# Minibinder against HTH-type transcriptional regulator SarZ: substitution log

The target was SarZ, a bacterial transcription regulator that binds DNA; the chain used here may be only one of its domains. Every structure and every outcome below was computed, and nothing was measured in a laboratory.

Target sequence: MAVERPTEAAGPRLADFMCFAIYSANLAYGKAYKPILDELGVTYTQYIAIVALWENDHQTVRGLGENLFLESNTLTPILKKLEAQGYVRRRRDPSDERQVIVSLTDAGRALREKALPMNLVAATGLPSDEFDKLQKAVVTLRDNLRDHAQTHSR

The binder was a 70-residue minibinder made of two helices joined by a loop.

Starting design: SLEFHKEAFREQLAEFEDLLAMFDVPDEDEQGPRAEEYRAEREREKRGFIRDMRDFERFNRPLLAILAAQ

In silico complex, binder last:
């Protein structure tokens, strides 16, 4: 009769990983936003670019990328698409022709206004104070991990 | 959960293909005295975008396989 050894697979499970929790929550947000974004005719990243310009218009592509945590190589085609849709304008900075200035059109502002009542705050099921605490915690986590990556990039 | 992740992955890849096509449209300012510099910038940005597309796919395909094994 063989003695059965217990398995040694008692380590942390995927369901307990913070990185997986954040990743899967992001997918859940994407699915929840899809009918809203389809009605607006834009992608999530296109939409947050419009919001960022609504908050502070006439940004450089570099500055907008810093605000959105996007590299210019990712942001540029998004802005070209938004320009083709009539939501933004892109023009060279007359004081530095290597910079491109992005501004919102009237149509871009109207899209932002149409989207204002289409938020997901209630869908989270969180009271407003719990929502605020969670948002701050996620921002702190993001900033700490970015700082860590810069220190250890070599 | 698995179908949820697969749908998001397919949608992101489709968006990447749409956006990749935007690099084939020259900017209007690529005819002035800095045209060569602007074309080189666009080409560098395109290469970076393709790299990010590939990184997204490389990260997400194994994750889909892990989720499918559950």
């Amino acid at each position: 009769m063989a003695v059965e050894r217990p398995t040694e697979a008692a380590g942390p499970r995927l369901a307990d990983f913070m990185c997986f929790a954040i990743y899967s929550a992001n997918l859940a947000y994407g699915k929840a936003y899809k009918p809203i974004l389809d009605e607006l005719g834009v992608t999530y990243t296109q939409y947050i670019a419009i919001v960022a310009l609504w908050e502070n218009d006439h940004q450089t592509v570099r500055g907008l990328g810093e605000n959105l945590f996007l590299e210019s190589n990712t942001l540029t085609p998004i802005l070209k698409k938004l320009e083709a849709q009539g939501y933004v304008r892109r023009r060279r900075d007359p004081s530095d022709e290597r910079q491109v200035i992005v501004s919102l059109t009237d149509a871009g502002r109207a899209l932002r206004e149409k989207a204002l009542p289409m938020n997901l705050v209630a869908a989270t099921g969180l009271p407003s104070d719990e929502f605020d605490k969670l948002q701050k915690a996620v921002v702190t986590l993001r900033d700490n991990l970015r700082d860590h990556a810069q220190t250890h990039s070599r | 959960s698995l179908e949820f992740h697969k749908e998001a992955f397919r949608e992101q890849l489709a968006e990447f293909e749409d956006l990749l096509a935007m690099f084939d449209v020259p900017d209007e300012d690529e005819q002035g005295p800095r045209a060569e510099e602007y074309r080189a910038e666009r080409e560098r940005e395109k290469r970076g975008f393709i790299r990010d597309m590939r990184d997204f796919e490389r990260f997400n395909r194994p994750l889909l396989a892990i989720l499918a094994a559950q």

In the starting model, helix 1 of the binder laid F4 and H5 against the target's L27, paired E11 with K34, and set L19, M22 and F23 around P77. The acidic loop followed: D27 formed salt bridges with the target's K80 and R90, and D29 formed one with R92. On helix 2, Y38 contacted R92 and E97, E45 hydrogen-bonded to S72 and T76, F49 covered T74 and P77, and N60, L63 and L67 reached Y23 and F20. The site was therefore a greasy strip flanked by many positive charges.

Each mutant was built from the template, meaning the best design up to that point, and replaced it only if it was computed to be better.

## 1. E17L

The substitution E17L, in helix 1, was predicted to be harmless, and the template stayed. E17 had no steady contact with the target, and neither did L17. Nearby, the binder's D18 gained a salt bridge with the target's K81, but that did not shift the prediction. With no partner at position 17, swapping charge for grease probably mattered little.

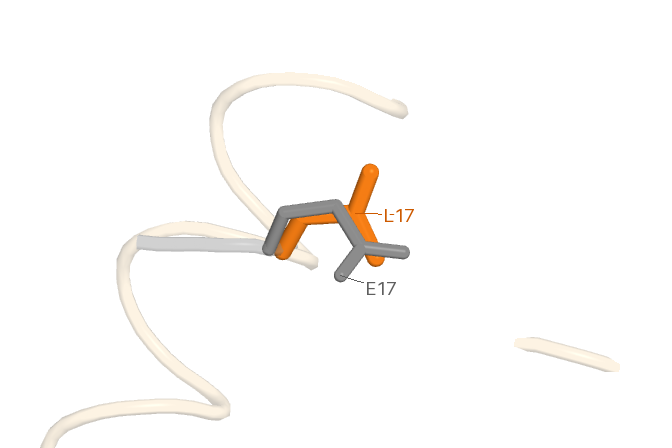
E17L in close-up, with the old side chain gray and the new one orange; no target residue, which would be blue, is close enough to be drawn. Throughout, dashed lines are the polar contacts of just the one model drawn; only those that persist from model to model count as bonds in the text.

## 2. D27F

D27F changed the loop. It was computed to be neither favorable nor unfavorable, so the template was kept. D27 had paired with the target's K80 and R90; F27 lay against those same two residues and T76. The backbone hydrogen bonds to K80 from M22 and V25 gave way to one from P26. An aromatic ring can rest on the long side chains of lysine and arginine, which may be how it made up for the lost charge.

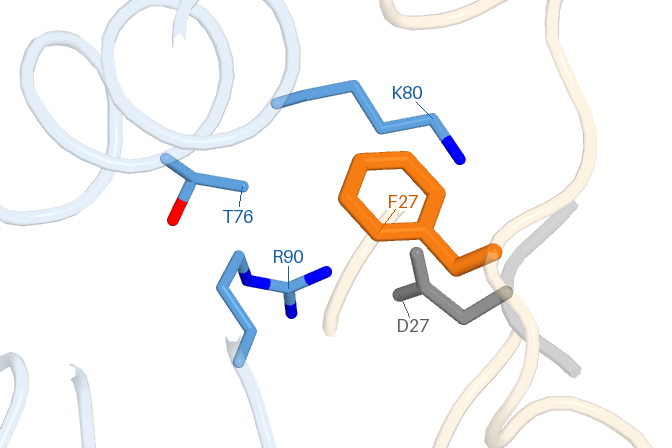
D27F in close-up, with the target's T76, K80 and R90.

## 3. E15S and L63Y

This mutant joined E15S in helix 1 with L63Y in helix 2. Its modelled interface deteriorated, and the template stood. E15 had hydrogen-bonded to the target's T43, while the shorter S15 had no steady contact. Y63 still touched Y23, as L63 had. The lost reach to T43 is the more visible suspect, though the pair was never separated.

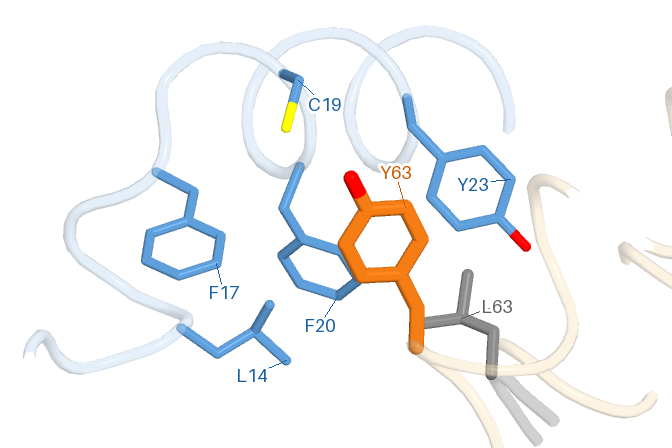
L63Y in close-up, with the target's L14, F17, C19, F20 and Y23.

## 4. N60Y

N60Y, late in helix 2, was expected to leave affinity unchanged, and the template was retained. N60 had hydrogen-bonded to the target's Y23; Y60 kept that bond and added ring contact. In exchange, the binder's H5 let go of Y23. The new aromatic contact seems to have replaced an old one rather than added to it.

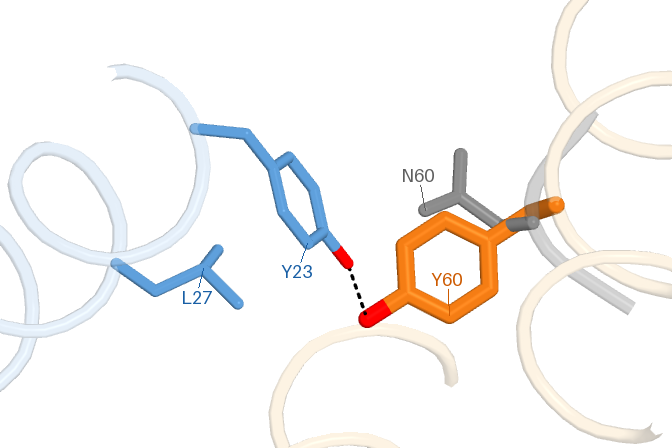
N60Y in close-up, with the target's Y23 and L27.

## 5. V25Y and N60Y

Here V25Y in the loop accompanied N60Y. The predicted effect was neutral, and the template did not change. Position 25 held the target's K80 through its backbone, and Y25 did the same. Y60 lay against Y23 but lost the hydrogen bond, and H5 again left Y23. Because the bond at 25 belonged to the backbone, the larger side chain probably had little to alter.

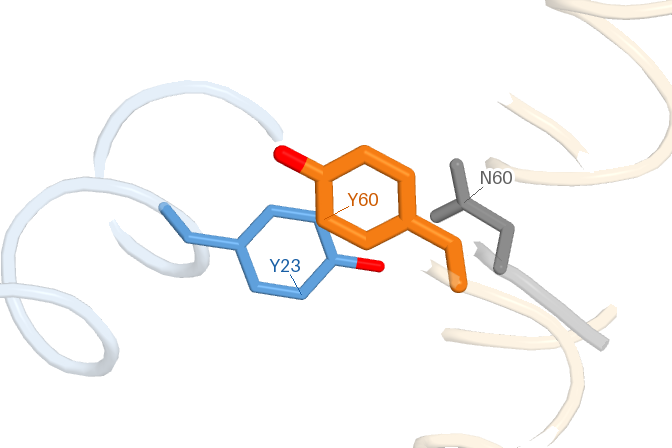
N60Y in close-up, from the mutant that also carries V25Y, with the target's Y23.

## 6. R34E and E45I

R34E in the loop was combined with E45I in helix 2. Together they were predicted to be harmless, and the template carried on. R34 had sat near the target's R98, an unfavorable pairing of like charges; E34 instead came near E97, another one. I45 lost the hydrogen bonds to S72 and T76 but still touched N73 and T76. One repulsion exchanged for another may explain why position 34 brought no gain.

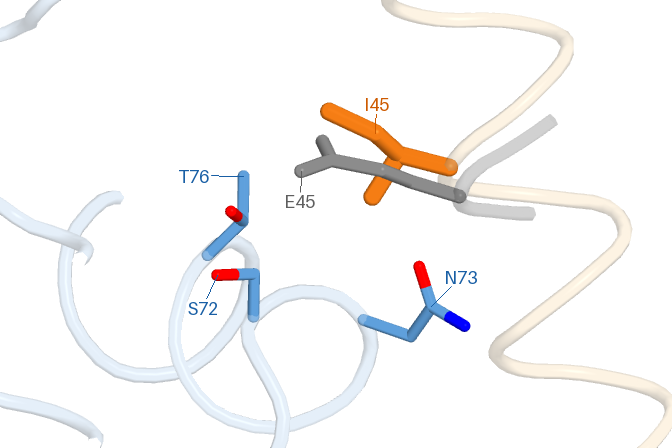
E45I in close-up, with the target's S72, N73 and T76.

## 7. V25W

V25W placed the largest side chain in the loop. It was computed to make no real difference, so the template remained. W25, like V25, met the target's K80 only through a backbone hydrogen bond, and D18 gained its salt bridge with K81. The indole found no steady contact of its own, which fits the flat result.

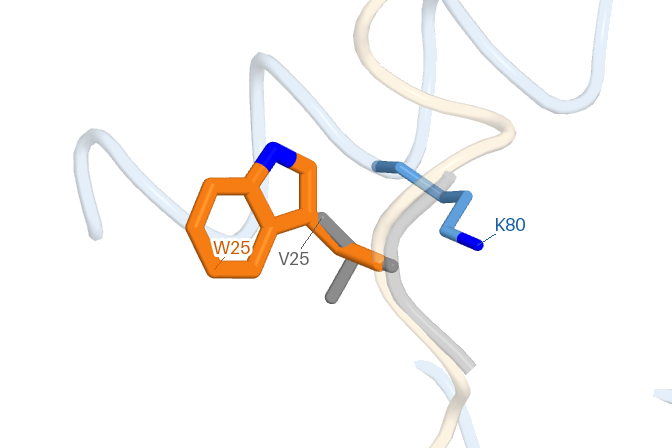
V25W in close-up, with the target's K80.

## 8. E11D and L67F

E11D in helix 1 was paired with L67F near the end of helix 2. Affinity was expected neither to rise nor to fall, and the template held. E11 had made a salt bridge with the target's K34, which the shorter D11 only grazed. F67 lost L67's contact with F20, and L63 lost Y23. So many losses without a predicted penalty suggest that these contacts contributed little.

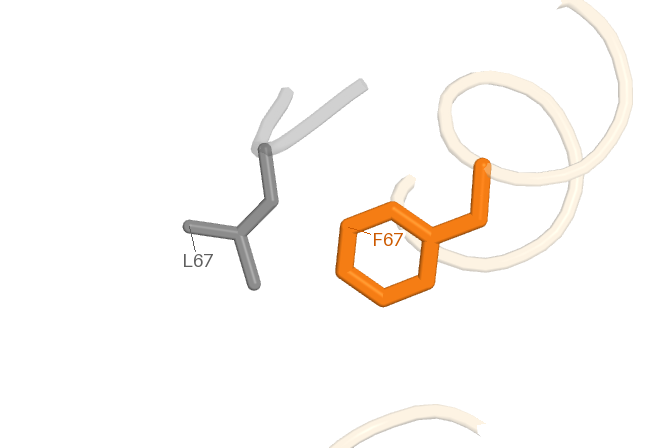
L67F in close-up, with the old binder laid onto the new pose; no target residue is close enough to be drawn.

## 9. F4D and L63M

F4D, at the start of helix 1, came with L63M in helix 2. The pair was predicted to be harmless, and the template was unchanged. F4 had covered the target's L27, A28 and K31; D4 gave that up for a salt bridge with K31. M63 no longer made steady contact with Y23. Opposite charges at K31 plausibly offset the lost greasy contact.

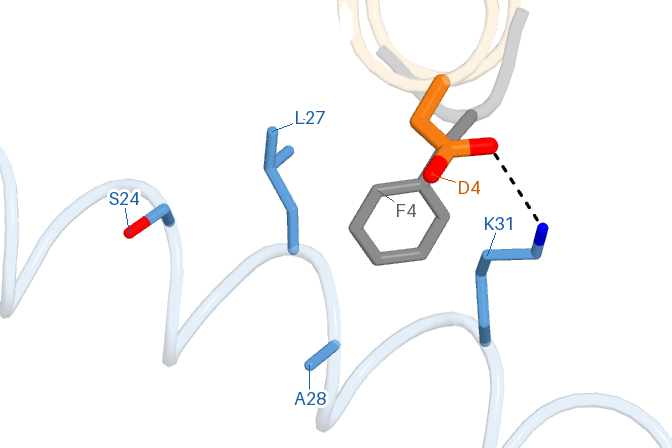
F4D in close-up, with the target's S24, L27, A28 and K31.

## 10. E30D

E30D shortened an acidic side chain in the loop. The modelled interface improved, and this mutant became the new template. Neither E30 nor D30 had a steady target contact. Elsewhere, D18 gained a salt bridge with the target's K81, while D29 kept its salt bridge with R92 but touched it less closely. The same D18 bond had appeared in mutants with no gain, so the contacts do not explain the improvement.

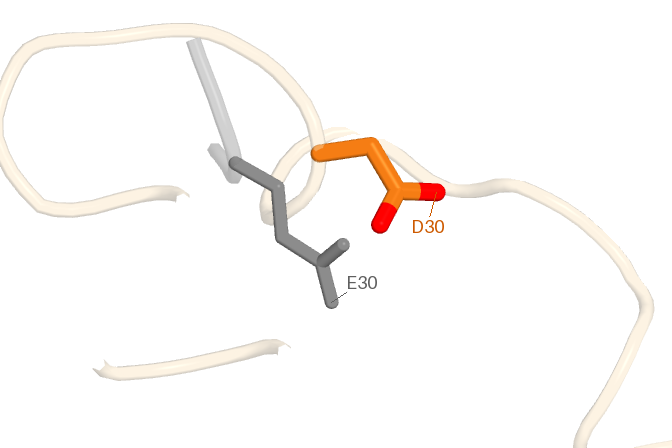
E30D in close-up; no target residue is close enough to be drawn.

## 11. Y38L and F49V

Two aromatic residues of helix 2 were replaced, by Y38L and F49V. The mutant was computed to be strongly unfavorable, leaving the E30D template in place. Y38 had lain against the target's R92 and hydrogen-bonded to the backbone of E97; L38 only brushed R92. F49 had covered T74 and P77, whereas V49 reached N73 instead. Smaller, nonpolar side chains could not replace both sets of contacts, though which loss weighed more is unknown.

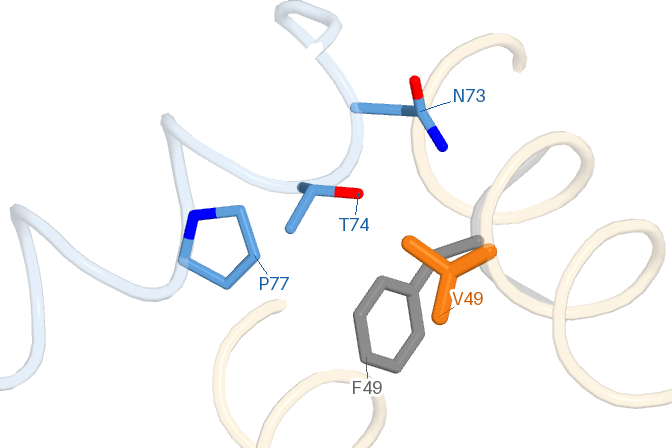
F49V in close-up, with the target's N73, T74 and P77.

## 12. R51Q

R51Q removed a positive charge from helix 2. The prediction was neutral, and the template stayed as it was. Neither R51 nor Q51 had a steady contact with the target, and no other contact changed. A side chain without a partner probably had little to lose.

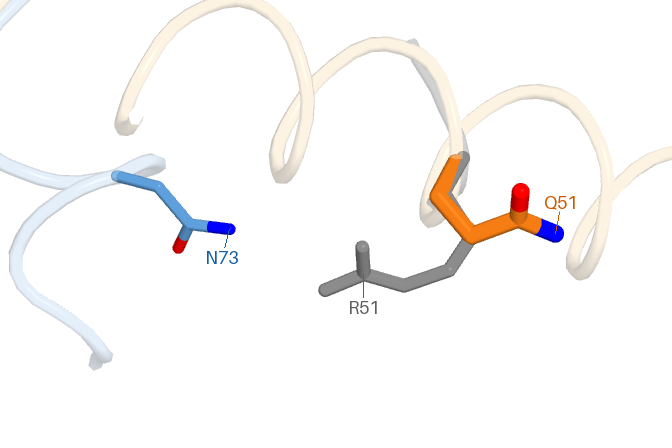
R51Q in close-up, with the target's N73.

## 13. E17L, D27F and P62A

This mutant combined E17L in helix 1, D27F in the loop and P62A in helix 2. It was expected to enhance affinity, and it became the template. Positions 17 and 62 had no steady target contact before or after. F27 again exchanged salt bridges for contact with the target's T76, K80 and R90, and V25 now touched K80 too. E11 lost its salt bridge with K34. E17L and D27F had each been neutral alone in the starting design, and P62A was never tried alone, so the gain belongs to the set.

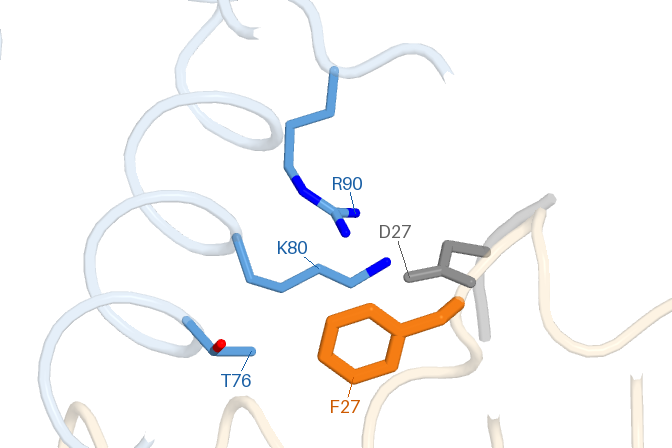
D27F in close-up, from the mutant that also carries E17L and P62A, with the target's T76, K80 and R90.

## 14. G48L

G48L gave helix 2 a side chain where it had none. It was predicted to be harmless, and the template was kept. G48 had held the target's N73 by a backbone hydrogen bond; L48 lost that bond but lay against the same residue. One contact with N73 seems to have stood in for the other.

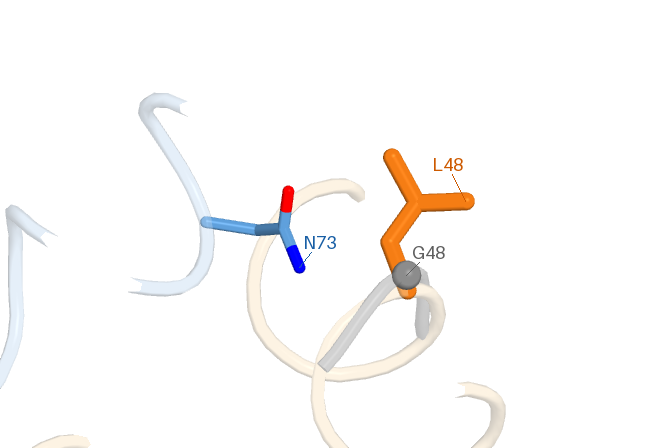
G48L in close-up, with the target's N73.

## 15. P26A and E45R

P26A in the loop was joined by E45R in helix 2. The predicted effect was severely negative, and the template survived. P26 had made a backbone hydrogen bond to the target's K80, and E45 had hydrogen-bonded to S72 and T76. The model could not place this mutant reliably, so its new contacts cannot be read. A positive charge at 45 may suit this lysine- and arginine-rich surface badly, but P26A could equally be to blame.

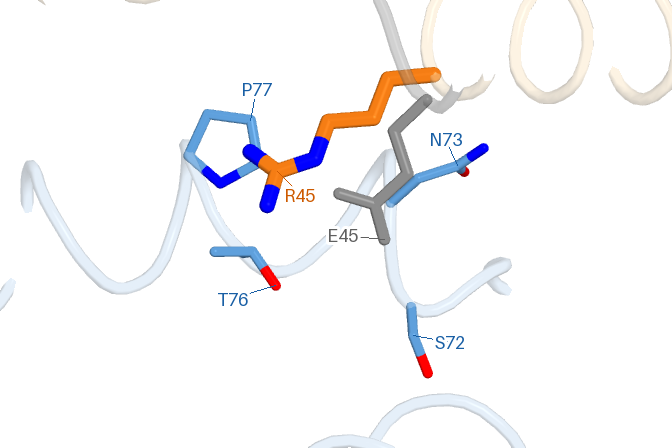
E45R in close-up, with the target's S72, N73, T76 and P77.

## 16. F9Y and Y38K

F9Y in helix 1 was made together with Y38K in helix 2. The modelled interface improved, and this mutant became the template. Position 9 had no steady target contact either way. K38 formed a salt bridge with the target's E97, replacing Y38's hydrogen bond to that residue's backbone, and stayed against R92 despite their like charges. D30 also gained a salt bridge with R92. The added charge pairs may explain the gain, though F9Y was not tested separately.

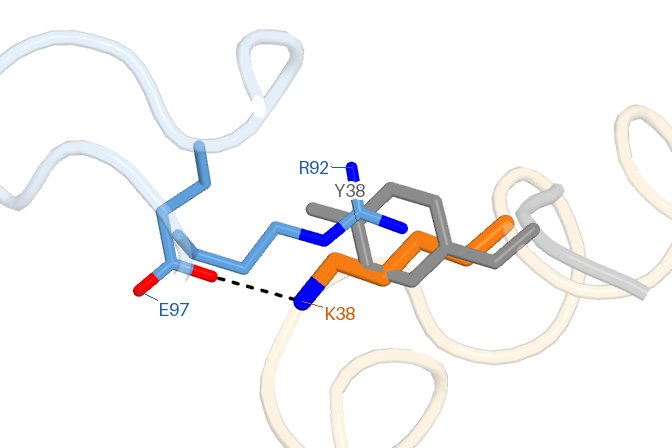
Y38K in close-up, with the target's R92 and E97.

## 17. P33R

P33R put a long positive side chain in the loop. It was computed to be very harmful, so the template stayed. P33 had only grazed the target's E97, and R33 had no steady contact. Around it, F27 shifted from T76 to R92, and the backbone bonds to K80 moved from P26 back to M22 and V25. These modest exchanges do not account for so large a drop.

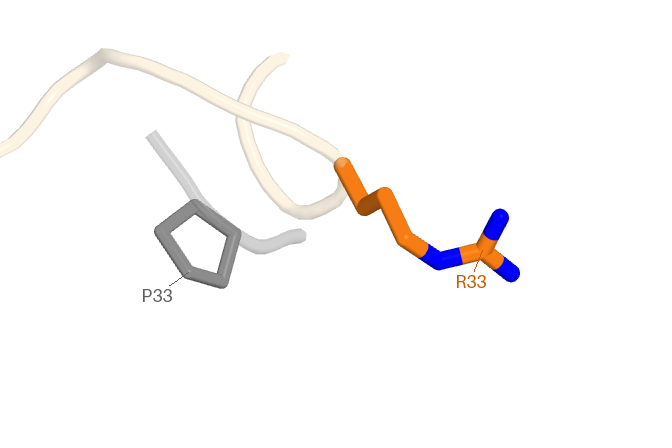
P33R in close-up, with the old binder laid onto the new pose; no target residue is close enough to be drawn.

## 18. F27L and F49L

Both phenylalanines, one in the loop and one in helix 2, became leucine through F27L and F49L. Affinity was predicted to fall sharply, and the template was retained. F27 had covered the target's T76, K80 and R90, while L27 held nothing steadily. L49 only skimmed N73, T74 and P77. D29 also lost its salt bridge with R90. Leucine is greasy but lacks an aromatic ring, which may be why it fell short, although the two changes were not separated.

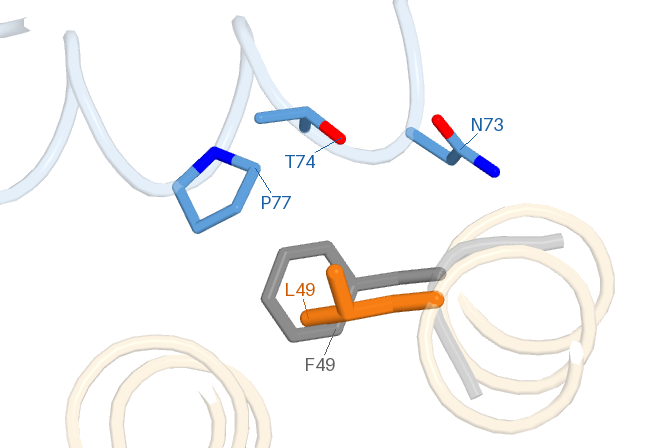
F49L in close-up, with the target's N73, T74 and P77.

## 19. F27D, K38R and R42N

The last mutant carried F27D in the loop, with K38R and R42N in helix 2. It was predicted to be harmful, and the template remained. D27 regained a salt bridge with the target's R90 but lost contact with T76 and K80. R38 kept its place against R92 without the salt bridge to E97, and N42 gave up T76 for a slight touch on K80. Lost contacts at all three positions may have added up, but no single one can be blamed.

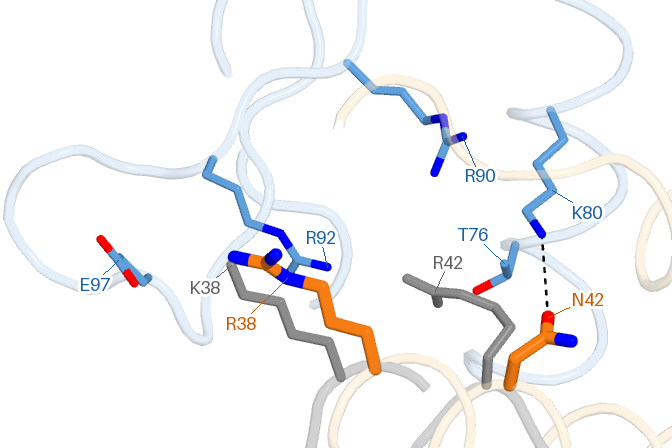
K38R and R42N in close-up, with the target's T76, K80, R90, R92 and E97.

## The final design

The best design was the F9Y and Y38K mutant, which also carried E30D, E17L, D27F and P62A. It was predicted to be far better than the starting design, with a confidently modelled interface.

Final design: SLEFHKEAYREQLAEFLDLLAMFDVPFEDDQGPRAEEKRAEREREKRGFIRDMRDFERFNRALLAILAAQ

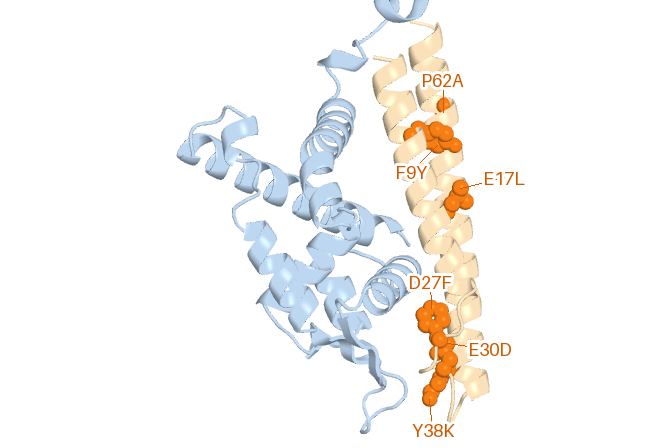
The whole final complex, with the target pale blue, the binder pale orange, and the side chains that differ from the start shown as orange spheres.

## What SarZ wanted from a binder

The predictions favored a greasy core with charges placed around it. On helix 1, L19, M22 and F23 gathered at the target's P77 in the final model, but none of them was tested. On helix 2, F49 covered T74 and P77, and both mutants that shrank it fared much worse, each time alongside another change. An aromatic residue there is the cautious choice.

Position 27 also appeared to suit phenylalanine, which spread over T76, K80 and R90. Its benefit showed only in company, and leucine and aspartate there appeared only in losing combinations. At position 38, lysine facing E97 was favored; tyrosine served in the starting design, while leucine and arginine belonged to mutants that declined.

The target's K80, K81, R90 and R92 called for acidic partners, supplied by D18, D29 and D30. At position 45, glutamate or isoleucine was tolerated, while arginine featured in a failed pair. E15 was worth keeping for T43, and P33 most clearly of all, since its replacement by arginine alone was predicted to be very costly.

Positions 25, 48 and 60 accepted larger side chains without predicted gain, so they offered freedom rather than leverage. The main things to avoid were extra positive charge at positions 33 and 45, and trimming the aromatic residues at 27 and 49.